The target was a beta-ketoacyl synthase N-terminal domain-containing protein from Pseudomonadota.

Target sequence: MSHLTVSGRCIAAPPPADWREQLAQLLGAKPRRIGTWAELGLYGALRCMTDAGEKTLPSDAILLLTSRRGTYAATDSALAQMCDGLPMPLTFLQTQPSQLLALLAAQMDWTGHACFLAAALPQDLLRLASVQTGRGGVLLGCVDETEGGSSNWLRLRPDAPEKHDSAATFAAWMPVAHVAHLA

Starting minibinder: DDDDDDDKKKKKKKNFKIMLKQLKTFGETTVYILLSNKSHQKKFKKILKELEKYLGSDAKYVLDAFLKAAQ

Backbone model:
């Protein structure tokens, strides 16, 4: 079993009130027409990368992303437009989780393997990370825009100094109710 | 007057084709996340009922395949 250390994190559930302003600073510009879910995803991932001291990902790093409710607002709007008989392609693009994956790849100057896992739990991403053998490690994300919003990210690497207490970080990655269930 | 009605029919047919393409993409990419939310399920069922209205009996084959993929 490879030993992955937490080299960076963002646990934002909920994100701070000024998270959009922070995102604009991280990007150098206000994001345009990508939808709230993708904005939250960019925010959490870029904060996680900043915490890890990285601006780019190694080519053999793997990005794993999940979401409980997905692109909720964009999906709601796209469905409403379909119900009214006035579908709009730009709204539909915002419903696609692959939009966030493409935006992250561009921001991190990275063309490695990225995957959105529907219906995965945070612990499922940790299990998948534990079987990865690449030296670039993994970037894990859980993004939801409902219930106050959340954007939780972990950067895991086999050869990096441990920056964060792993037990506390994994407990925050898996909600308290889930930890109590495990006990 | 008749030209105006024809323009409405052409626009409605174009929007219907766009809707079908978007629904196909939903079935291919994110269908169970889409259908796991009650508000989205309600709107989705309304859309499927409209598809039956426009496609007739052929809509049943498309709707059955889409709904099975959503399970």
């Amino acid at each position: 079993m490879s030993h992955l250390t937490v080299s960076g994190r963002c646990i934002a559930a909920p994100p701070p009130a000024d998270w959009r302003e922070q995102l604009a600073q991280l990007l150098g510009a206000k994001p345009r027409r990508i939808g709230t879910w993708a904005e939250l995803g960019l925010y959490g991932a870029l904060r996680c990368m900043t915490d890890a001291g990285e601006k780019t990902l190694p080519s053999d790093a793997i990005l794993l992303l999940t979401s409980r409710r997905g692109t909720y607002a964009a999906t709601d709007s796209a469905l409403a437009q379909m119900c009214d008989g006035l579908p709009m392609p730009l709204t539909f693009l915002q419903t696609q989780p692959s939009q966030l994956l493409a935006l992250l790849a561009a921001q991190m100057d990275w063309t490695g393997h990225a995957c959105f896992l529907a219906a995965a739990l945070p612990q499922d991403l940790l299990r998948l990370a534990s079987v990865q053998t690449g030296r670039g490690g993994v970037l894990l994300g859980c993004v939801d825009e409902t219930e106050g919003g959340s954007s939780n990210w972990l950067r895991l690497r086999p050869d990096a100094p441990e920056k964060h207490d792993s037990a506390a970080t994994f407990a925050a990655w898996m909600p308290v109710a889930h930890v109590a269930h495990l006990a | 007057d008749d030209d105006d009605d024809d323009d409405k029919k052409k626009k409605k047919k174009k929007n219907f084709k766009i809707m079908l393409k978007q629904l196909k993409t939903f079935g291919e990419t994110t269908v169970y996340i889409l259908l796991s939310n009650k508000s989205h399920q309600k709107k989705f069922k309304k859309i499927l009922k409209e598809l039956e209205k426009y496609l007739g009996s052929d809509a049943k084959y498309v709707l059955d395949a889409f709904l099975k993929a959503a399970q």

All structures and outcomes here were predicted by computation, and none was measured.

The first variant made T29E and T30Q in helix 2 of the starting binder, which had no reliable pose. It ranked far better and became the current lead. Glu29 lay against target Phe116, Leu117 and Ala118, hydrogen bonding to the Ala118 backbone. Gln30 touched target Pro97 and hydrogen bonded to Gln96 and the Thr95 backbone. The longer polar side chains probably anchored the helix, though their contributions were not separated.

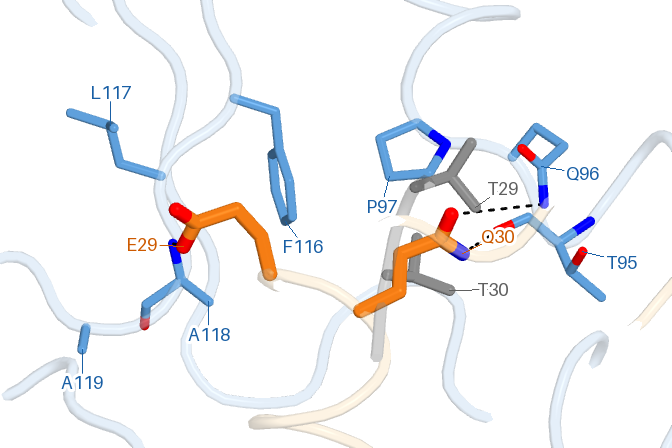
T29E and T30Q near target Gln96 and Ala118, with the old binder laid onto the new pose, old side chains gray, new ones orange and target residues blue. Throughout, dashed lines are the polar contacts of just the one model drawn; the text follows the consensus of the predictions, so the two can differ.

Next came L34Y, H40F and K46F. Leu34 had touched target Leu79, His40 had hydrogen bonded to target Asp76, and Lys46 had grazed target Cys83. This variant ranked worse. Tyr34 gained hydrogen bonds to target Thr71 and Phe46 rested on Cys83, but Phe40 could not bond to Asp76, and binder Glu29 lost its backbone bond. Those polar losses may have outweighed the gains.

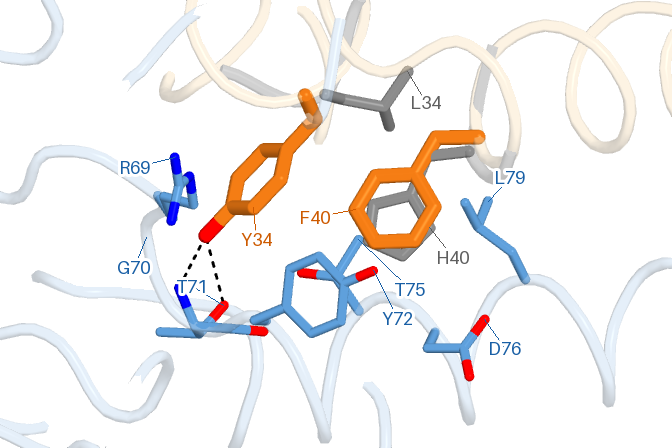
H40F and L34Y near target Thr71, Tyr72, Asp76 and Leu79.

I18F, Q22F and S36Q replaced Ile18, which sat on target Pro87, Gln22, which met target Met82 and Phe92, and Ser36, which had no lasting contact. The result ranked far worse and could not be placed reliably. Two phenylalanines a turn apart may have crowded helix 1 against the target.

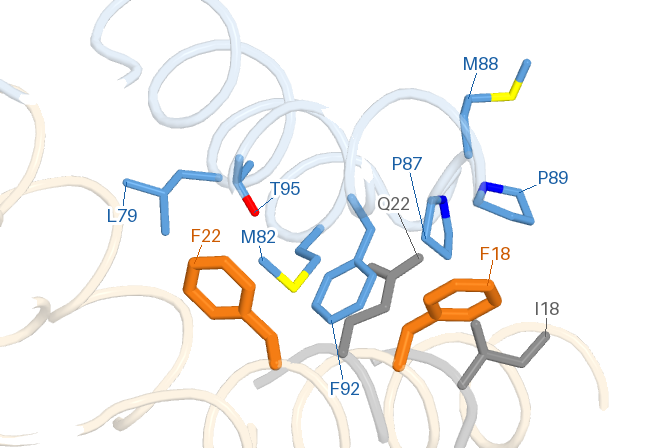
Q22F and I18F near target Met82, Pro87 and Phe92.

Q22V, T25I, I33R and Q71R went in together. Gln22 and Thr25 had shared target Phe92, Ile33 had contacted target Arg69, Gly70, Phe116 and Ala118, and Gln71 had no regular partner. The variant ranked far worse, with no dependable pose. A positive charge in a largely nonpolar site beside Arg69 was one plausible cause.

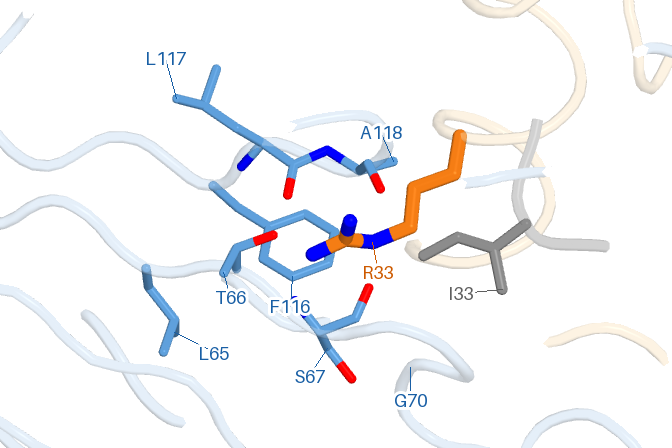
I33R near target Gly70, Phe116 and Ala118, with the variant laid onto the earlier design's pose.

Another variant combined T25M, Y32K and N37D. Thr25 had touched target Phe92, Tyr32 had made no persistent contact, and Asn37 had brushed target Arg69 and Tyr72. It ranked better, and all three edits were kept. Met25 stayed on Phe92 and Lys32 grazed target Ala118, while Asp37 formed a salt bridge with Arg69 and a hydrogen bond with Tyr72. That charge pairing seemed the likeliest explanation, although it was not tested alone.

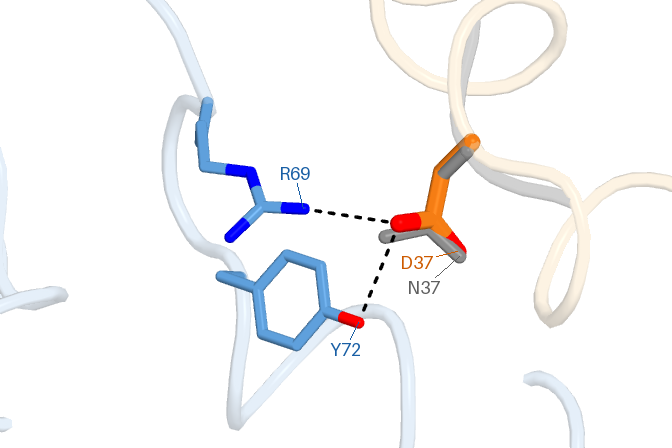
N37D beside target Arg69 and Tyr72.

Q22Y and I47A changed Gln22, on target Met82 and Phe92, and helix 3 residue Ile47, on target Leu79, Met82 and Cys83. The pair ranked worse than the current lead. Tyr22 met target Pro89 and Phe92, but Ala47 reached only Met82, and binder Lys43 lost target Ala80 and Cys83. Shortening residue 47 probably loosened the packing between binder and target helices.

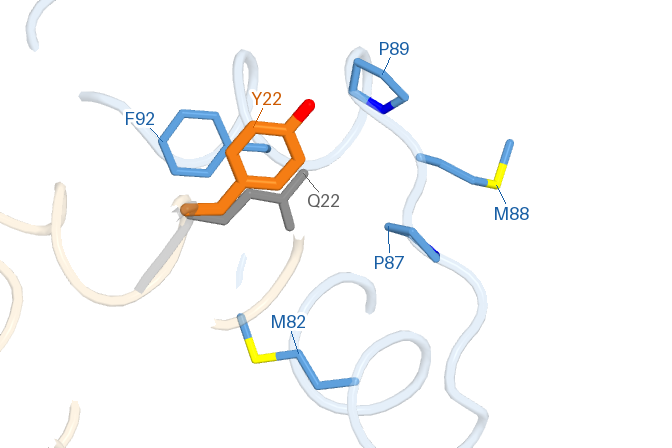
Q22Y near target Met82, Pro89 and Phe92.

I47A was then combined with Q22M, F26Y and L34I. Besides the contacts of Gln22 and Ile47, this involved those of Phe26 with target Phe92 and Thr95, and of Leu34 with target Leu79. The combination ranked worse. Met22 added target Pro87 and Pro89, and Ile34 moved to target Thr75, but Tyr26 lost Thr95 and Ala47 again held only Met82. Thinner packing at positions 26 and 47 may have been responsible.

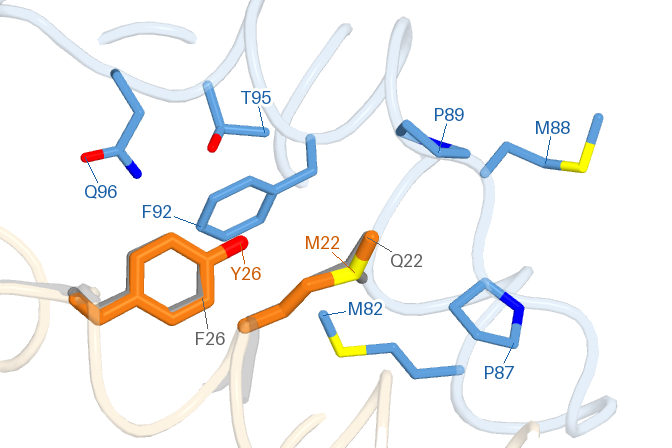
Q22M and F26Y near target Pro87, Pro89, Phe92 and Thr95.

E29V, D37L, K43L and I47F followed. Glu29 had bonded to the target's Ala118 backbone, Asp37 and Lys43 had formed salt bridges with target Arg69 and Asp76 respectively, and Ile47 had lain along the target helix. This set ranked far worse. The pose shifted, the nonpolar replacements kept some packing without those polar bonds, and Phe47 touched only target Met82. The charged residues had probably helped hold the binder in register.

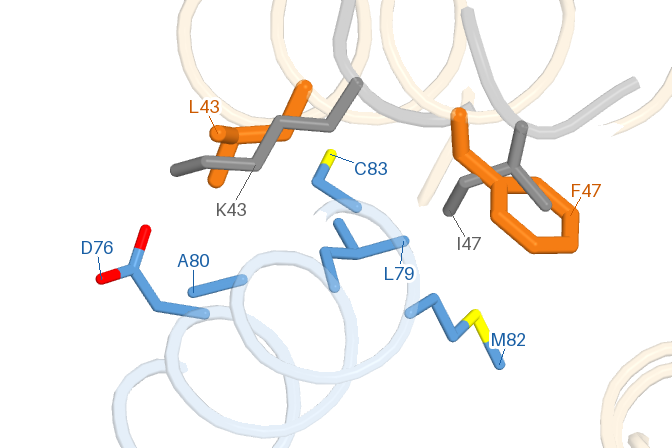
K43L and I47F near target Asp76, Leu79, Met82 and Cys83.

F26T and I33A shrank Phe26, on target Phe92 and Thr95, and Ile33, on target Arg69, Phe116 and Ala118. Against the current lead, the variant ranked far worse. Both new side chains only skimmed the target, and binder Met25 also lost Phe92, suggesting that the two target phenylalanines needed substantial hydrophobic cover.

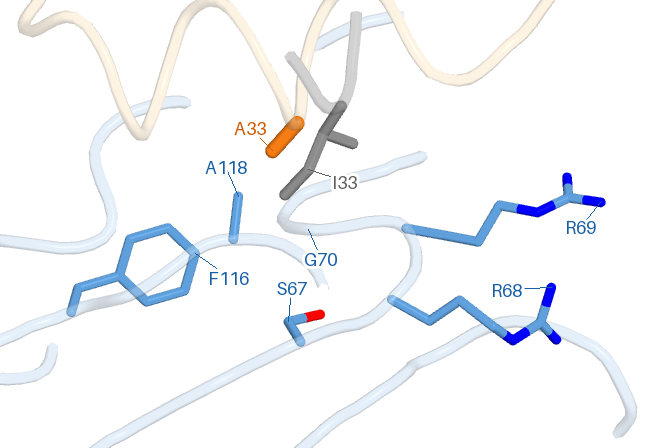
I33A near target Arg69, Phe116 and Ala118.

Q22Y was tried with E50N and A69V. Of the old residues, only Gln22 had consistently touched the target, at Met82 and Phe92. The ranking was about unchanged, and the current lead stayed. Tyr22 lay on target Pro87 and Phe92, Asn50 brushed target Cys83, and Val69 found no partner. Exchanging Met82 for Pro87 may have been an even trade.

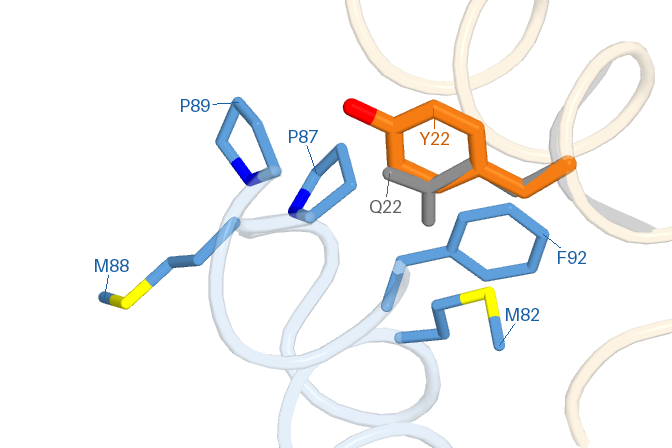
Q22Y near target Met82, Pro87 and Phe92.

E29M, K32F and D37V replaced Glu29 and Lys32, which respectively bonded to and grazed target Ala118, and Asp37, the partner of target Arg69 and Tyr72. The design ranked far worse. Phe32 reached target Ala119, but Met29 and Val37 merely rested against the target without polar bonds. As before, nonpolar packing appeared a poor substitute for these two carboxylates.

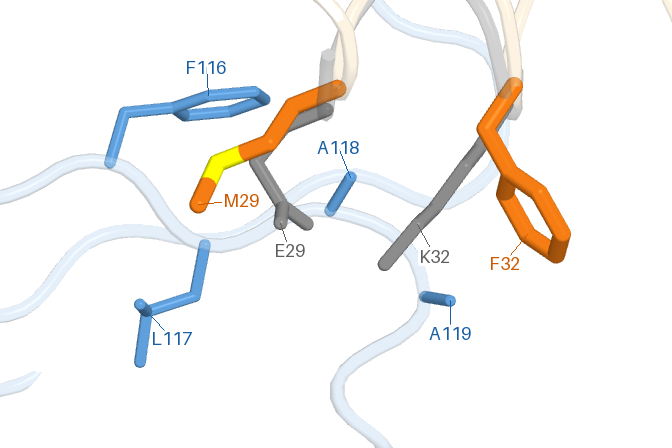
E29M and K32F near target Phe116, Leu117, Ala118 and Ala119.

E29V, I33D and H40F altered Glu29 and Ile33, both on the target strand bearing Phe116 and Ala118, and His40, bonded to target Asp76. Together they ranked far worse. Val29 now touched target Pro97, Asp33 scarcely reached target Arg68, and Phe40 kept its neighbors without the hydrogen bond. Helix 2 seemed to have slipped off the strand, perhaps because burying an aspartate there was costly.

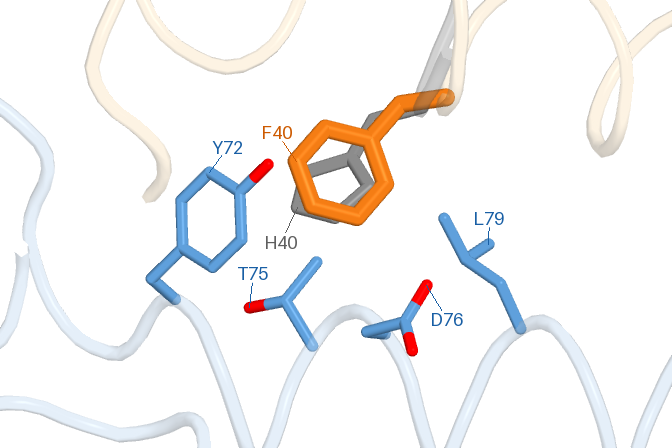
H40F near target Tyr72, Thr75, Asp76 and Leu79.

F26Q, I33V and H40S changed residues that had covered target Phe92, Phe116 and Tyr72, respectively. This variant ranked far worse, and no trustworthy pose emerged. Trimming three separate contact patches probably removed too much at once, so the mild I33V edit could not be judged individually.

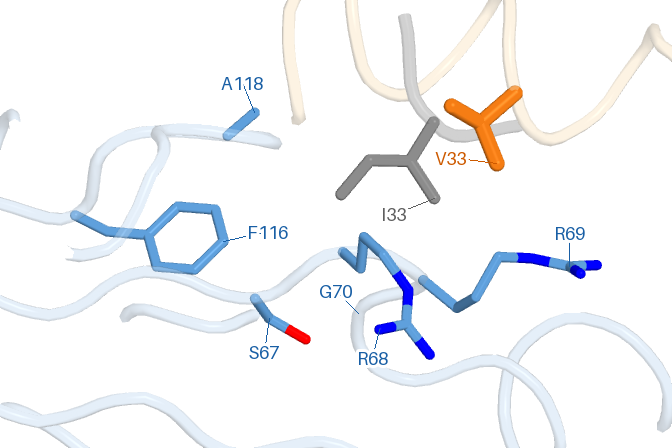
I33V near target Arg69, Phe116 and Ala118.

Q22Y returned alongside V31L and L35A. Gln22 had contacted target Met82 and Phe92, whereas Val31 and Leu35 in helix 2 had no stable target contacts. The variant ranked better and became the current lead. Tyr22 now spanned target Met82, Pro87, Pro89 and Phe92, a nonpolar patch suited to an aromatic ring. Earlier Tyr22 variants had not improved, so Leu31 and Ala35, still without target partners, may have helped indirectly by adjusting the binder's fold.

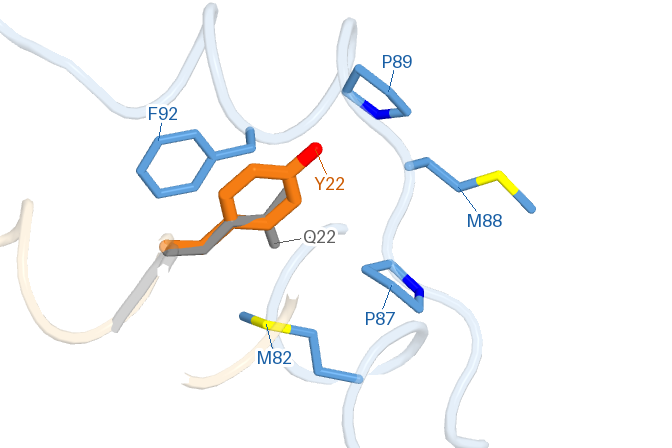
Q22Y near target Met82, Pro87, Pro89 and Phe92.

N15L, L34I, E50N and D58E were applied to that design. Asn15 had touched target Pro87 and bonded to the Gly85 backbone, Leu34 had grazed target Thr75 and Leu79, and Glu50 and Asp58 had no lasting contacts. The result ranked better, and the edits were kept. Leu15 lay against Gly85 and Pro87, Ile34 settled on Thr75, and Asn50 and Glu58 remained without target partners. Binder Lys43 and Lys46 gained target Ala80 and Cys83 respectively, while binder His40 bonded to the backbone of target Asp76 instead of its side chain. Closer nonpolar packing may have helped, but no single edit could be credited.

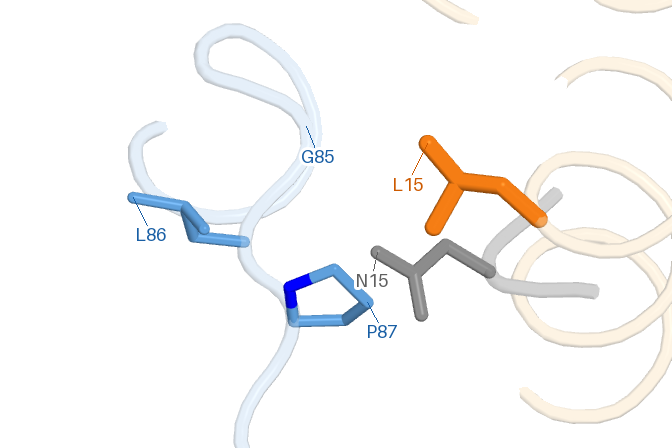
N15L near target Gly85, Leu86 and Pro87.

That variant was the best overall and ranked far better than the start, with a confidently predicted interface.

Final sequence: DDDDDDDKKKKKKKLFKIMLKYLKMFGEEQLKIIASDKSHQKKFKKILKNLEKYLGSEAKYVLDAFLKAAQ

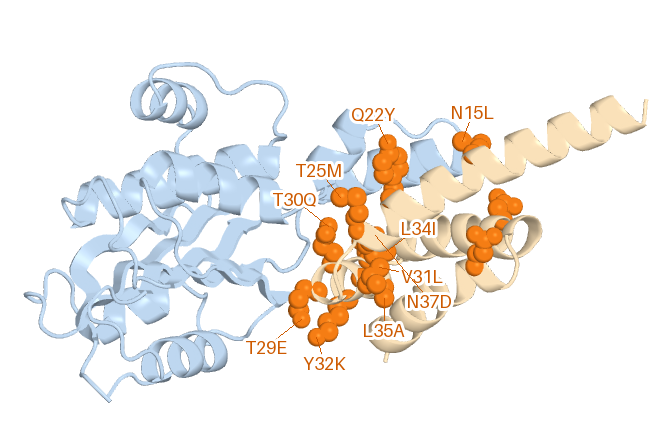
The final complex, with the target pale blue, the binder pale orange and side chains that differ from the start as orange spheres.

The predictions favored hydrophobic patches held in place by polar anchors. Binder Leu15, Met19, Tyr22, Leu23, Met25 and Phe26 supplied aliphatic and aromatic cover for the target surface around Met82, Pro87 and Phe92. In helix 2, the favored binder residues were long polar Glu29 and Gln30, which bonded to the target backbone, and branched nonpolar Ile33 and Ile34, on target Phe116 and Thr75. Along the target helix, the predictions preferred an acidic binder Asp37 near Tyr72, a hydrogen-bonding His40 and a positive Lys43 facing target Asp76, and an Ile47 large enough to span target Leu79, Met82 and Cys83. Although edits were always tested in groups, the rankings argued against nonpolar replacements at binder positions 29, 37, 40 and 43, small or charged residues at 33, smaller polar residues at 26, alanine at 47, and paired phenylalanines at 18 and 22.